The target was small ribosomal subunit protein bS20 from Candidatus Dojkabacteria.

Target sequence: MANTTSAKKAVRVSERRRSVNTRVSNSFKQARKAVTDAISAGDVKTAKSSLPKAYSQIDMAAKKGVIHKNTASRYKSRLSAKVKSAEATA

Starting nanobody (VHH), numbered sequentially along the chain: QVQLQESGGGLVQAGGSLRLSCAASGSISSIDTMGWYRQAPGKEREFVAAIFRAGSPYYADSVKGRFTISRDNAKNTVYLQMNSLKPEDTAVYYCAVRLTDNLVRAYWGQGTQVTVSS

Structure prediction before any mutation:
Amino acid sequence: MANTTSAKKAVRVSERRRSVNTRVSNSFKQARKAVTDAISAGDVKTAKSSLPKAYSQIDMAAKKGVIHKNTASRYKSRLSAKVKSAEATA
Amino acid sequence: QVQLQESGGGLVQAGGSLRLSCAASGSISSIDTMGWYRQAPGKEREFVAAIFRAGSPYYADSVKGRFTISRDNAKNTVYLQMNSLKPEDTAVYYCAVRLTDNLVRAYWGQGTQVTVSS
């Protein structure tokens, strides 16, 4: 006979895992947005100072499997290029 | 070409308020982003605030809660309401705009002096 306690535990574990993945996904997206918003506003200094946190959150997302490591590398490269371009035109 | 006319600077006591204005004129298609920068003696020019065409404001951390940016698209004018002014806000304030047809190019004003005495 199926164990209803095990079924309840499995649901709880799945909900925690989804919550963590959502938090990790939101965190890296927010960190990326902080850099791109600063660039769009013309706040190059803040865009530069926000890069380390964005890199850290992108790398964490890859570590947790929210994004692939190749995607993480591409995101970091594109952010760095956008900041460098903004510095050149400022 | 685009001309920017800043106004509203002056001398004010700490805790006081000033309102800066910047009107854009000339051969303008449409203004996308309008903003303010400042440069204190001996310091690098720093970003203060910007406002996008849709009206979304963006502030430097050092001015959040004290400064309010707004724009009047019909007049091509941006405003900076500066409240609770501190001596650290003393600087030349520069207006900058970006047009919708070239978002990477900024046009700059000549600056207006703001002096906050303690």

All structures and effects on binding here were computed from predictions of the interface, and none was measured.

## Step 1: positions 33 and 52

With p.Thr33Ser and p.Phe52Leu, the binder was predicted to grip the target far better, and this became the working design. In CDR1, Thr33 had only grazed the target's Ser40, whereas Ser33 hydrogen-bonded to its backbone. In CDR2, Leu52 kept the phenylalanine's contacts with target Ser40 and Ala41 and added Asp37.

Elsewhere, binder Asp61 gained a salt bridge to target Lys45, while binder Arg98 and Leu103 settled against Gly42 and Ser40, respectively. Binder Phe47 lost contact with Ala41, and Tyr58 lost its hydrogen bond to Asp43. The smaller side chains may have let the binder reseat on the target helix, though neither swap could be credited alone.

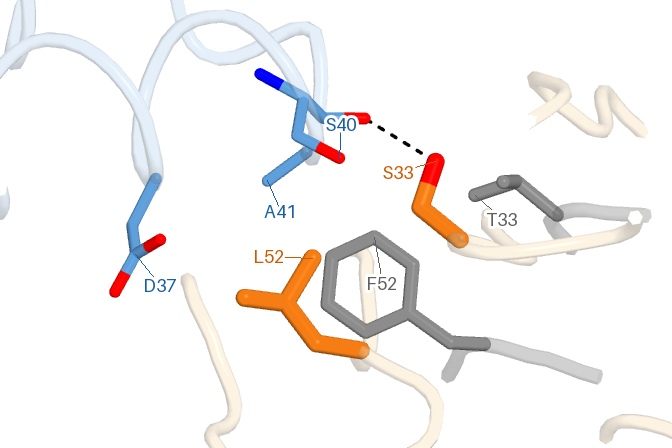
Binder swaps p.Thr33Ser and p.Phe52Leu beside target Asp37, Ser40 and Ala41, with old side chains gray, new ones orange and target residues blue. Dashes in these pictures mark polar contacts in a single prediction; only those that persist from model to model count as bonds in the text.

## Step 2: positions 32 and 52

For p.Asp32Gly with p.Leu52Phe, the predicted consequence was a large loss in binding, and both were dropped. The variant could not be placed reliably on the target. Glycine removed the CDR1 side chain that had hydrogen-bonded to target Ser40, while phenylalanine put a rigid ring back beside Asp37, Ser40 and Ala41. The starting design had accommodated that ring, so its bulk alone was an incomplete explanation.

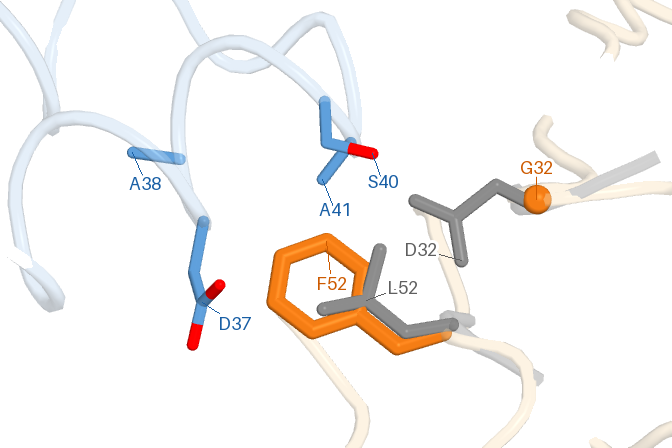
Swaps p.Leu52Phe and p.Asp32Gly laid onto the earlier pose, near target Asp37, Ala38, Ser40 and Ala41.

## Step 3: positions 50 and 58

The effect of p.Ala50Thr and p.Tyr58Trp on predicted binding was a steep reduction, so the working design stayed. In CDR2, Ala50 had rested against target Ala41, and Tyr58 had lain across Asp37, Ala38, Ala41 and Asp43. No dependable binding arrangement emerged for the variant. Both replacements were larger and may have crowded the shared spot around Ala41.

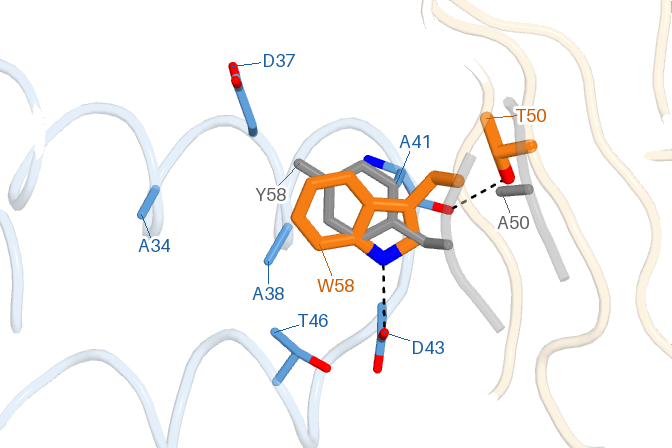
Swaps p.Tyr58Trp and p.Ala50Thr with target Asp37, Ala38, Ala41 and Asp43.

## Step 4: positions 33 and 58

With p.Ser33Tyr and p.Tyr58His, the binder's modelled hold loosened sharply, and the pair was discarded. Its placement became uncertain. Tyrosine was probably too long to reproduce Ser33's hydrogen bond to the backbone of target Ser40, and histidine offered a smaller, more polar ring to the patch around target Ala38 and Ala41.

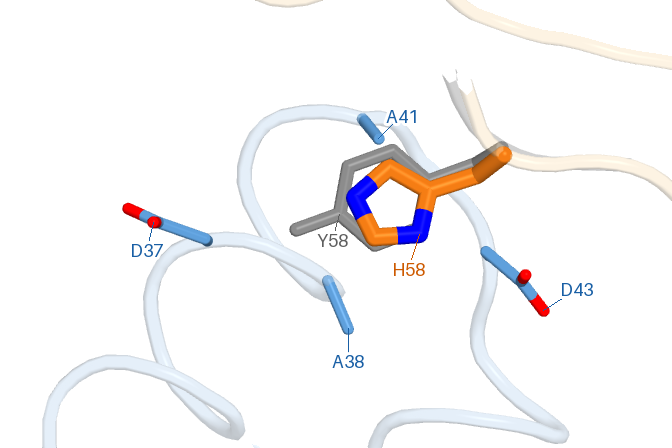
Swap p.Tyr58His laid onto the earlier pose, beside target Asp37, Ala38, Ala41 and Asp43.

## Step 5: positions 58 and 59

With p.Tyr58Arg and p.Tyr59Lys in CDR2, the binder was expected to grip far worse, and neither was kept. Arg58 still reached target Asp37 and Ala38 but gave up Ala41 and Asp43, and Lys59 lost the tyrosine's slight contact with Asp43. Binder Tyr37 gained a hydrogen bond to the backbone of target Ala41, but Phe47 left Gly42 and the Asp61 salt bridge to target Lys45 disappeared. Positive charge near the target's aspartates apparently could not replace the ring's coverage.

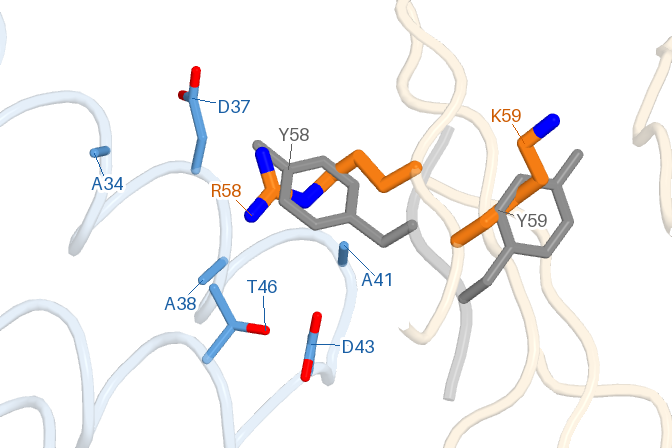
Swaps p.Tyr58Arg and p.Tyr59Lys near target Asp37, Ala38, Ala41 and Asp43.

## Step 6: positions 52 and 103

Combining p.Leu52Thr with p.Leu103Gly brought a predicted loss in binding, leaving the working design as it was. Thr52 only brushed target Asp37 and Ala41 and no longer met Ser40. In CDR3, Gly103 skimmed target Ile39 and Ser40, where leucine had pressed against Ser40. Both swaps removed nonpolar surface, which probably left the helix less well covered.

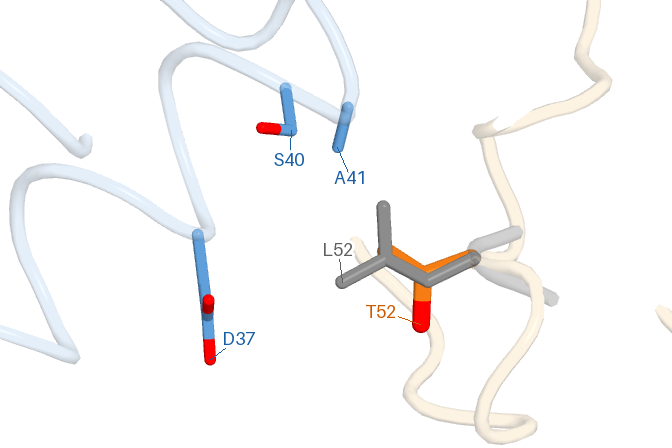
Swap p.Leu52Thr facing target Asp37, Ser40 and Ala41.

## Step 7: positions 103 and 104

The computed effect of p.Leu103Met and p.Val104Gly was about neutral, and they were not carried forward. Position 103 traded its contact with target Ser40 for a hydrogen bond from its own backbone to Thr89. Gly104 gave up valine's contacts with target Ser85 and Ala86 and only grazed Thr89. The new bond may have offset the lost packing.

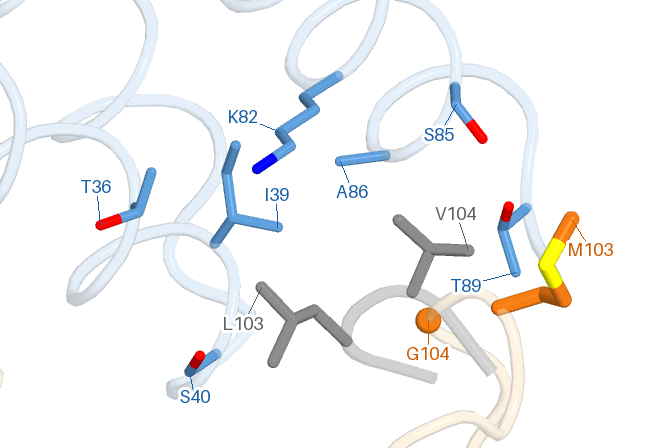
Swaps p.Val104Gly and p.Leu103Met near target Ser40, Ser85, Ala86 and Thr89.

## Step 8: positions 103 and 104

With p.Leu103Val and p.Val104Leu, the predicted hold tightened, and this variant became the working design. The partners were unchanged: Val103 sat against target Ser40, and Leu104 against Ser85 and Ala86 in the C-terminal helix. The contacts therefore did not explain the gain, although a shorter side chain at 103 and a longer one at 104 may have fitted these surfaces more closely.

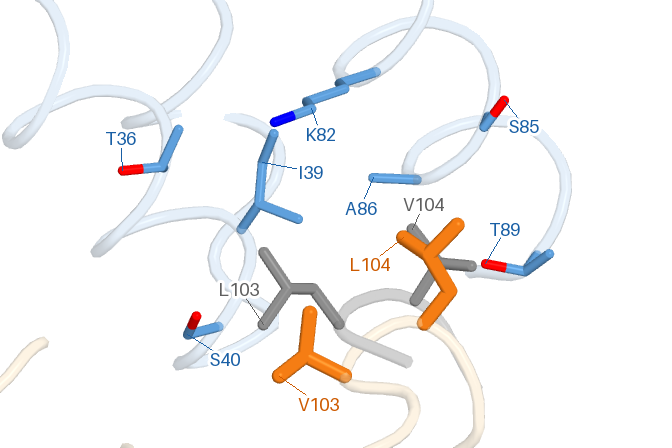
Swaps p.Val104Leu and p.Leu103Val beside target Ser40, Ser85 and Ala86.

## Step 9: positions 50 and 52

With p.Ala50Pro and p.Leu52Tyr, the binder was predicted to grip far worse, and both were set aside. The complex could not be modelled with confidence. Ala50 and Leu52 had both met target Ala41. Proline, which lacks a backbone NH, may have disturbed the CDR2 strand, and tyrosine may have been too large for leucine's place.

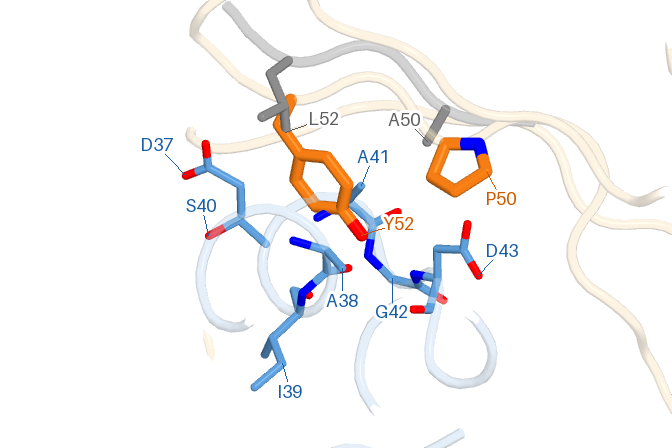
Swaps p.Leu52Tyr and p.Ala50Pro laid onto the earlier pose, along target Asp37 to Asp43.

## Step 10: positions 28 and 30

For p.Ile28Thr with p.Ser30Gly, the prediction showed no real difference in binding, and the working design stayed. Neither CDR1 position made lasting contact with the target before or after. Binder Asp32 lost its hydrogen bond to target Ser40, suggesting that this bond contributed little.

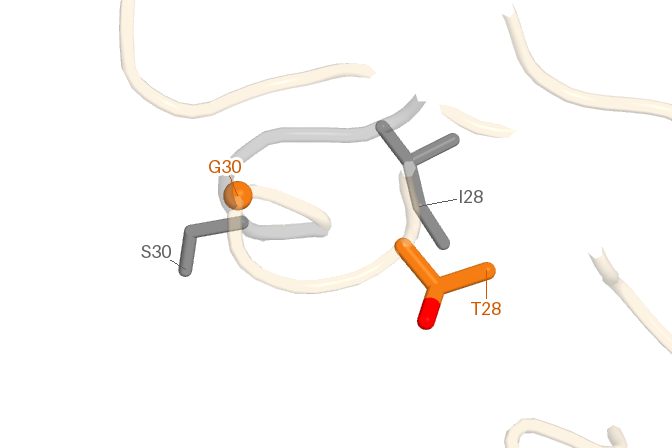
Swaps p.Ile28Thr and p.Ser30Gly, with no target residue near enough to draw.

## Step 11: positions 30 and 105

The effect of p.Ser30Gly and p.Arg105Lys on modelled binding was roughly neutral, and neither was adopted. Position 30 in CDR1 and position 105 in CDR3 did not consistently engage the target in either form, and lysine preserved the positive charge, so the interface probably changed little.

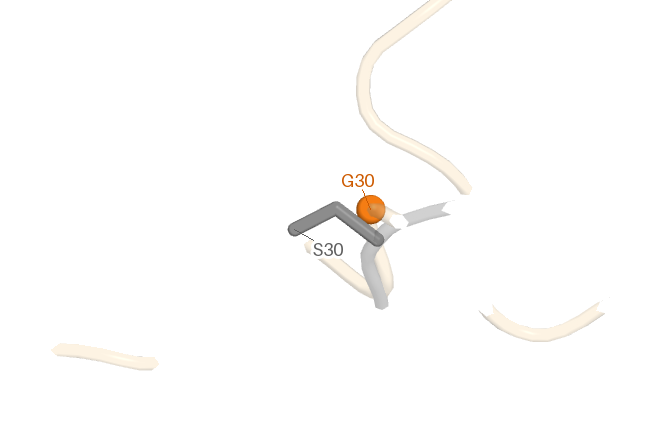
Swap p.Ser30Gly, with no target residue within drawing range.

## Step 12: positions 32 and 59

With p.Asp32Asn and p.Tyr59Thr, the computed hold was essentially unchanged, so the working design remained. Asn32 only brushed target Ser40, to which aspartate had hydrogen-bonded, and Thr59 grazed target Asp43 just as tyrosine had. As in step 10, the Asp32 bond appeared dispensable.

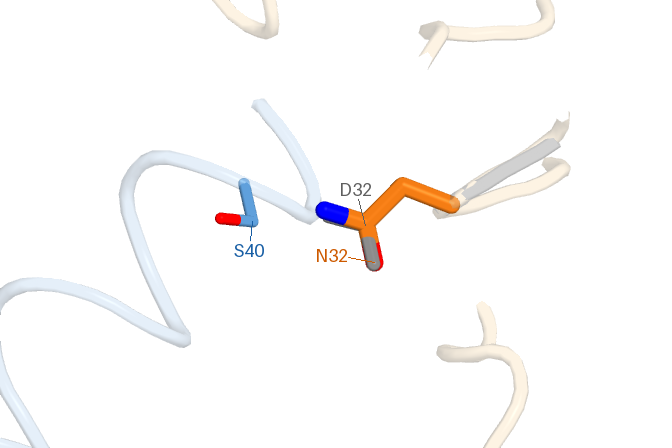
Swap p.Asp32Asn next to target Ser40.

## Step 13: positions 52 and 98

With p.Leu52Tyr and p.Arg98Phe, the expected grip was far worse, and the pair was dropped. No trustworthy placement was found. Rings replaced both the leucine over target Asp37, Ser40 and Ala41 and the flexible CDR3 arginine against the loop residue Gly42. Tyr52 had also featured in step 9, which made it a suspect, but it was never tested alone.

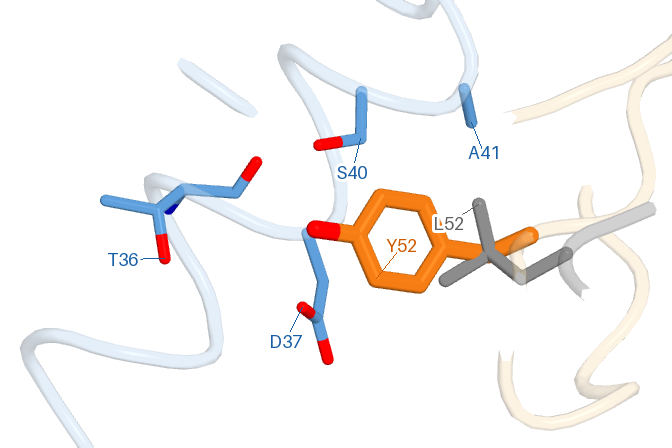
Swap p.Leu52Tyr laid onto the earlier pose, near target Thr36, Asp37, Ser40 and Ala41.

## Step 14: positions 57 and 103

Pairing p.Pro57Thr with p.Val103Leu gave a predicted loss in binding, and neither was retained. CDR2 position 57 made no lasting target contact either way, and Leu103 met target Ser40 as valine had. The contacts left the drop unexplained. Partly undoing step 8 may have spoiled the fit, or losing proline may have relaxed CDR2.

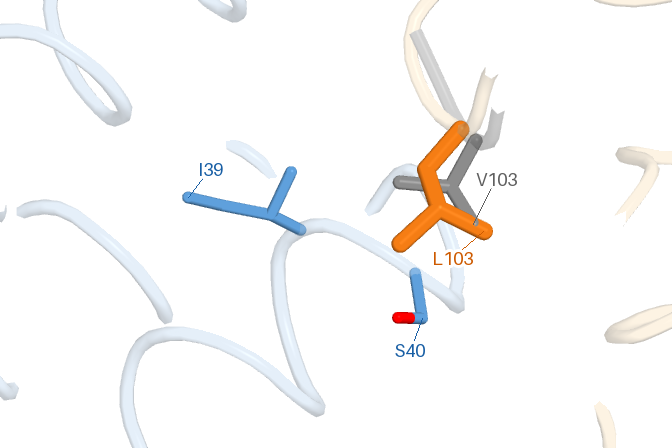
Swap p.Val103Leu beside target Ile39 and Ser40.

## Step 15: positions 50 and 58

The effect of p.Ala50Tyr and p.Tyr58Lys on computed binding was a large reduction, and the working design stood. The variant's position on the target was unresolved. Tyrosine probably overfilled alanine's space against target Ala41, while lysine's narrow chain replaced a ring that by now covered target Asp37, Ala38, Ala41, Asp43 and Thr46.

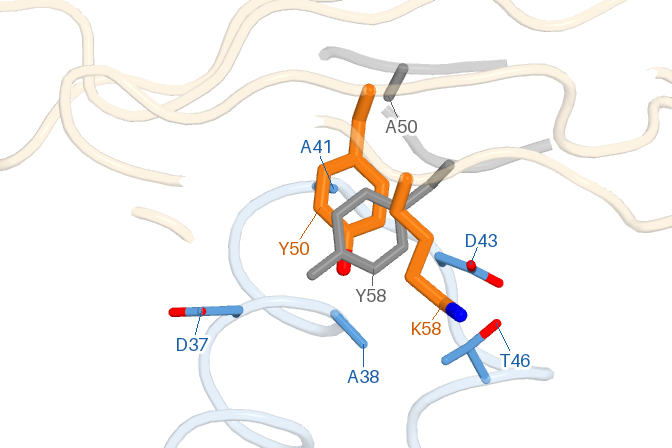
Swaps p.Tyr58Lys and p.Ala50Tyr with target Asp37, Ala38, Ala41, Asp43 and Thr46.

## Step 16: positions 59 and 104

With p.Tyr59Trp and p.Leu104Val, the predicted hold loosened, so both were discarded. Trp59 made the same glancing contact with target Asp43 as tyrosine. Val104 kept target Ala86 but lost Ser85, making its shorter reach the likelier cause, though the tryptophan could not be excluded.

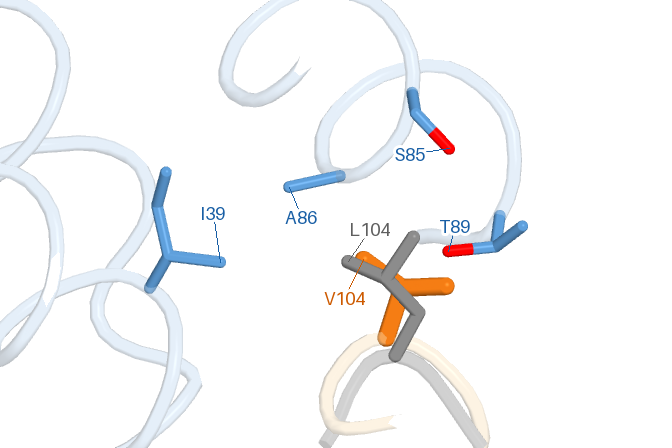
Swap p.Leu104Val near target Ile39, Ser85, Ala86 and Thr89.

## Step 17: positions 58 and 98

With p.Tyr58Lys and p.Arg98Lys, the binder was predicted to grip far worse, and neither was carried forward. It again lacked a reliable placement. Lys98 preserved the charge of the arginine that had lain against target Gly42, though not its flat guanidinium group. Removing Tyr58's broad contact around target Ala38 and Ala41 was the more drastic change and plausibly the costlier one.

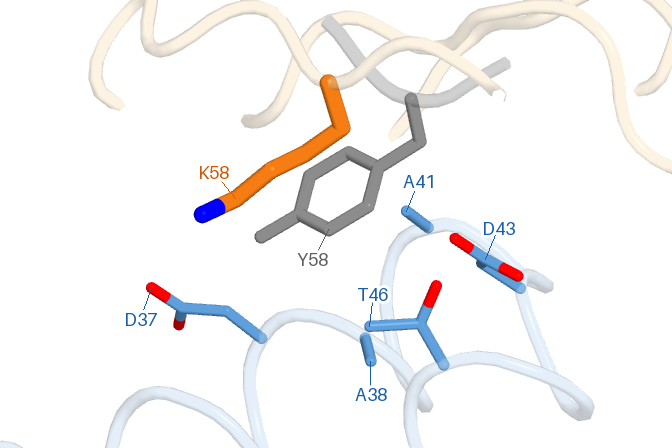
Swap p.Tyr58Lys beside target Asp37, Ala38, Ala41, Asp43 and Thr46.

## Step 18: positions 52 and 58

For p.Leu52Phe with p.Tyr58Gly, the modelled consequence was a large loss in binding, and the working design was kept. No convincing complex emerged. Phenylalanine added bulk over target Ser40 and Ala41, while glycine removed the entire side chain that had spanned target Asp37 to Thr46. Either could have unsettled CDR2.

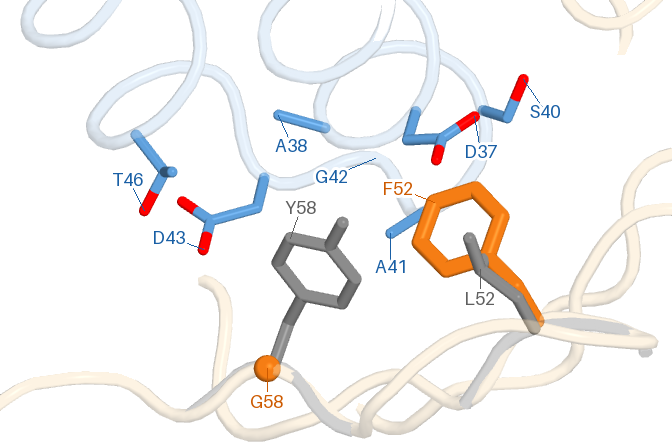
Swaps p.Leu52Phe and p.Tyr58Gly laid onto the earlier pose, near target Asp37, Ser40, Ala41, Asp43 and Thr46.

## The resulting design

The best design overall came from step 8 and carried p.Thr33Ser, p.Phe52Leu, p.Leu103Val and p.Val104Leu. It was predicted to bind far better than the start, with moderate confidence in the modelled interface.

Final sequence: QVQLQESGGGLVQAGGSLRLSCAASGSISSIDSMGWYRQAPGKEREFVAAILRAGSPYYADSVKGRFTISRDNAKNTVYLQMNSLKPEDTAVYYCAVRLTDNVLRAYWGQGTQVTVSS

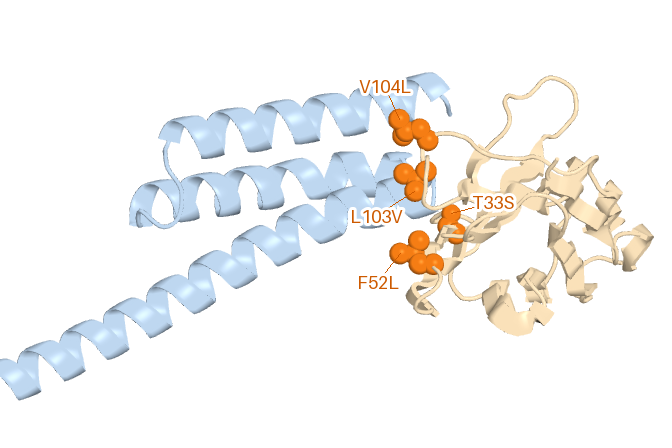
The whole final complex, with the target pale blue, the binder pale orange and side chains that differ from the start as orange spheres.

## What the target wanted

The predictions favored a close fit around the helix end and loop from target Asp37 to Asp43. On the binder, that meant a small Ser33 bonding to the Ser40 backbone, a small Ala50 against Ala41, an aliphatic Leu52 over Asp37, Ser40 and Ala41, and Tyr58's ring across the patch from Asp37 to Thr46. In CDR3, they favored compact Val103 at target Ser40, longer Leu104 at Ser85 and Ala86, and keeping Arg98 against Gly42.

The binder's framework completed the site: Tyr37 hydrogen-bonded to the backbone of target Gly42, Phe47 lay against Gly42 and Asp43, and Asp61 paired with Lys45. These positions were never varied. Binder positions 28, 30 and 105 tolerated the swaps tried, as did Asn32 with Thr59.

The predictions argued against replacing Tyr58, enlarging Ala50, putting rings at 33, 52 or 98, and trimming 52 and 103 to threonine and glycine. Because every step changed two residues, each single-position preference remained an inference.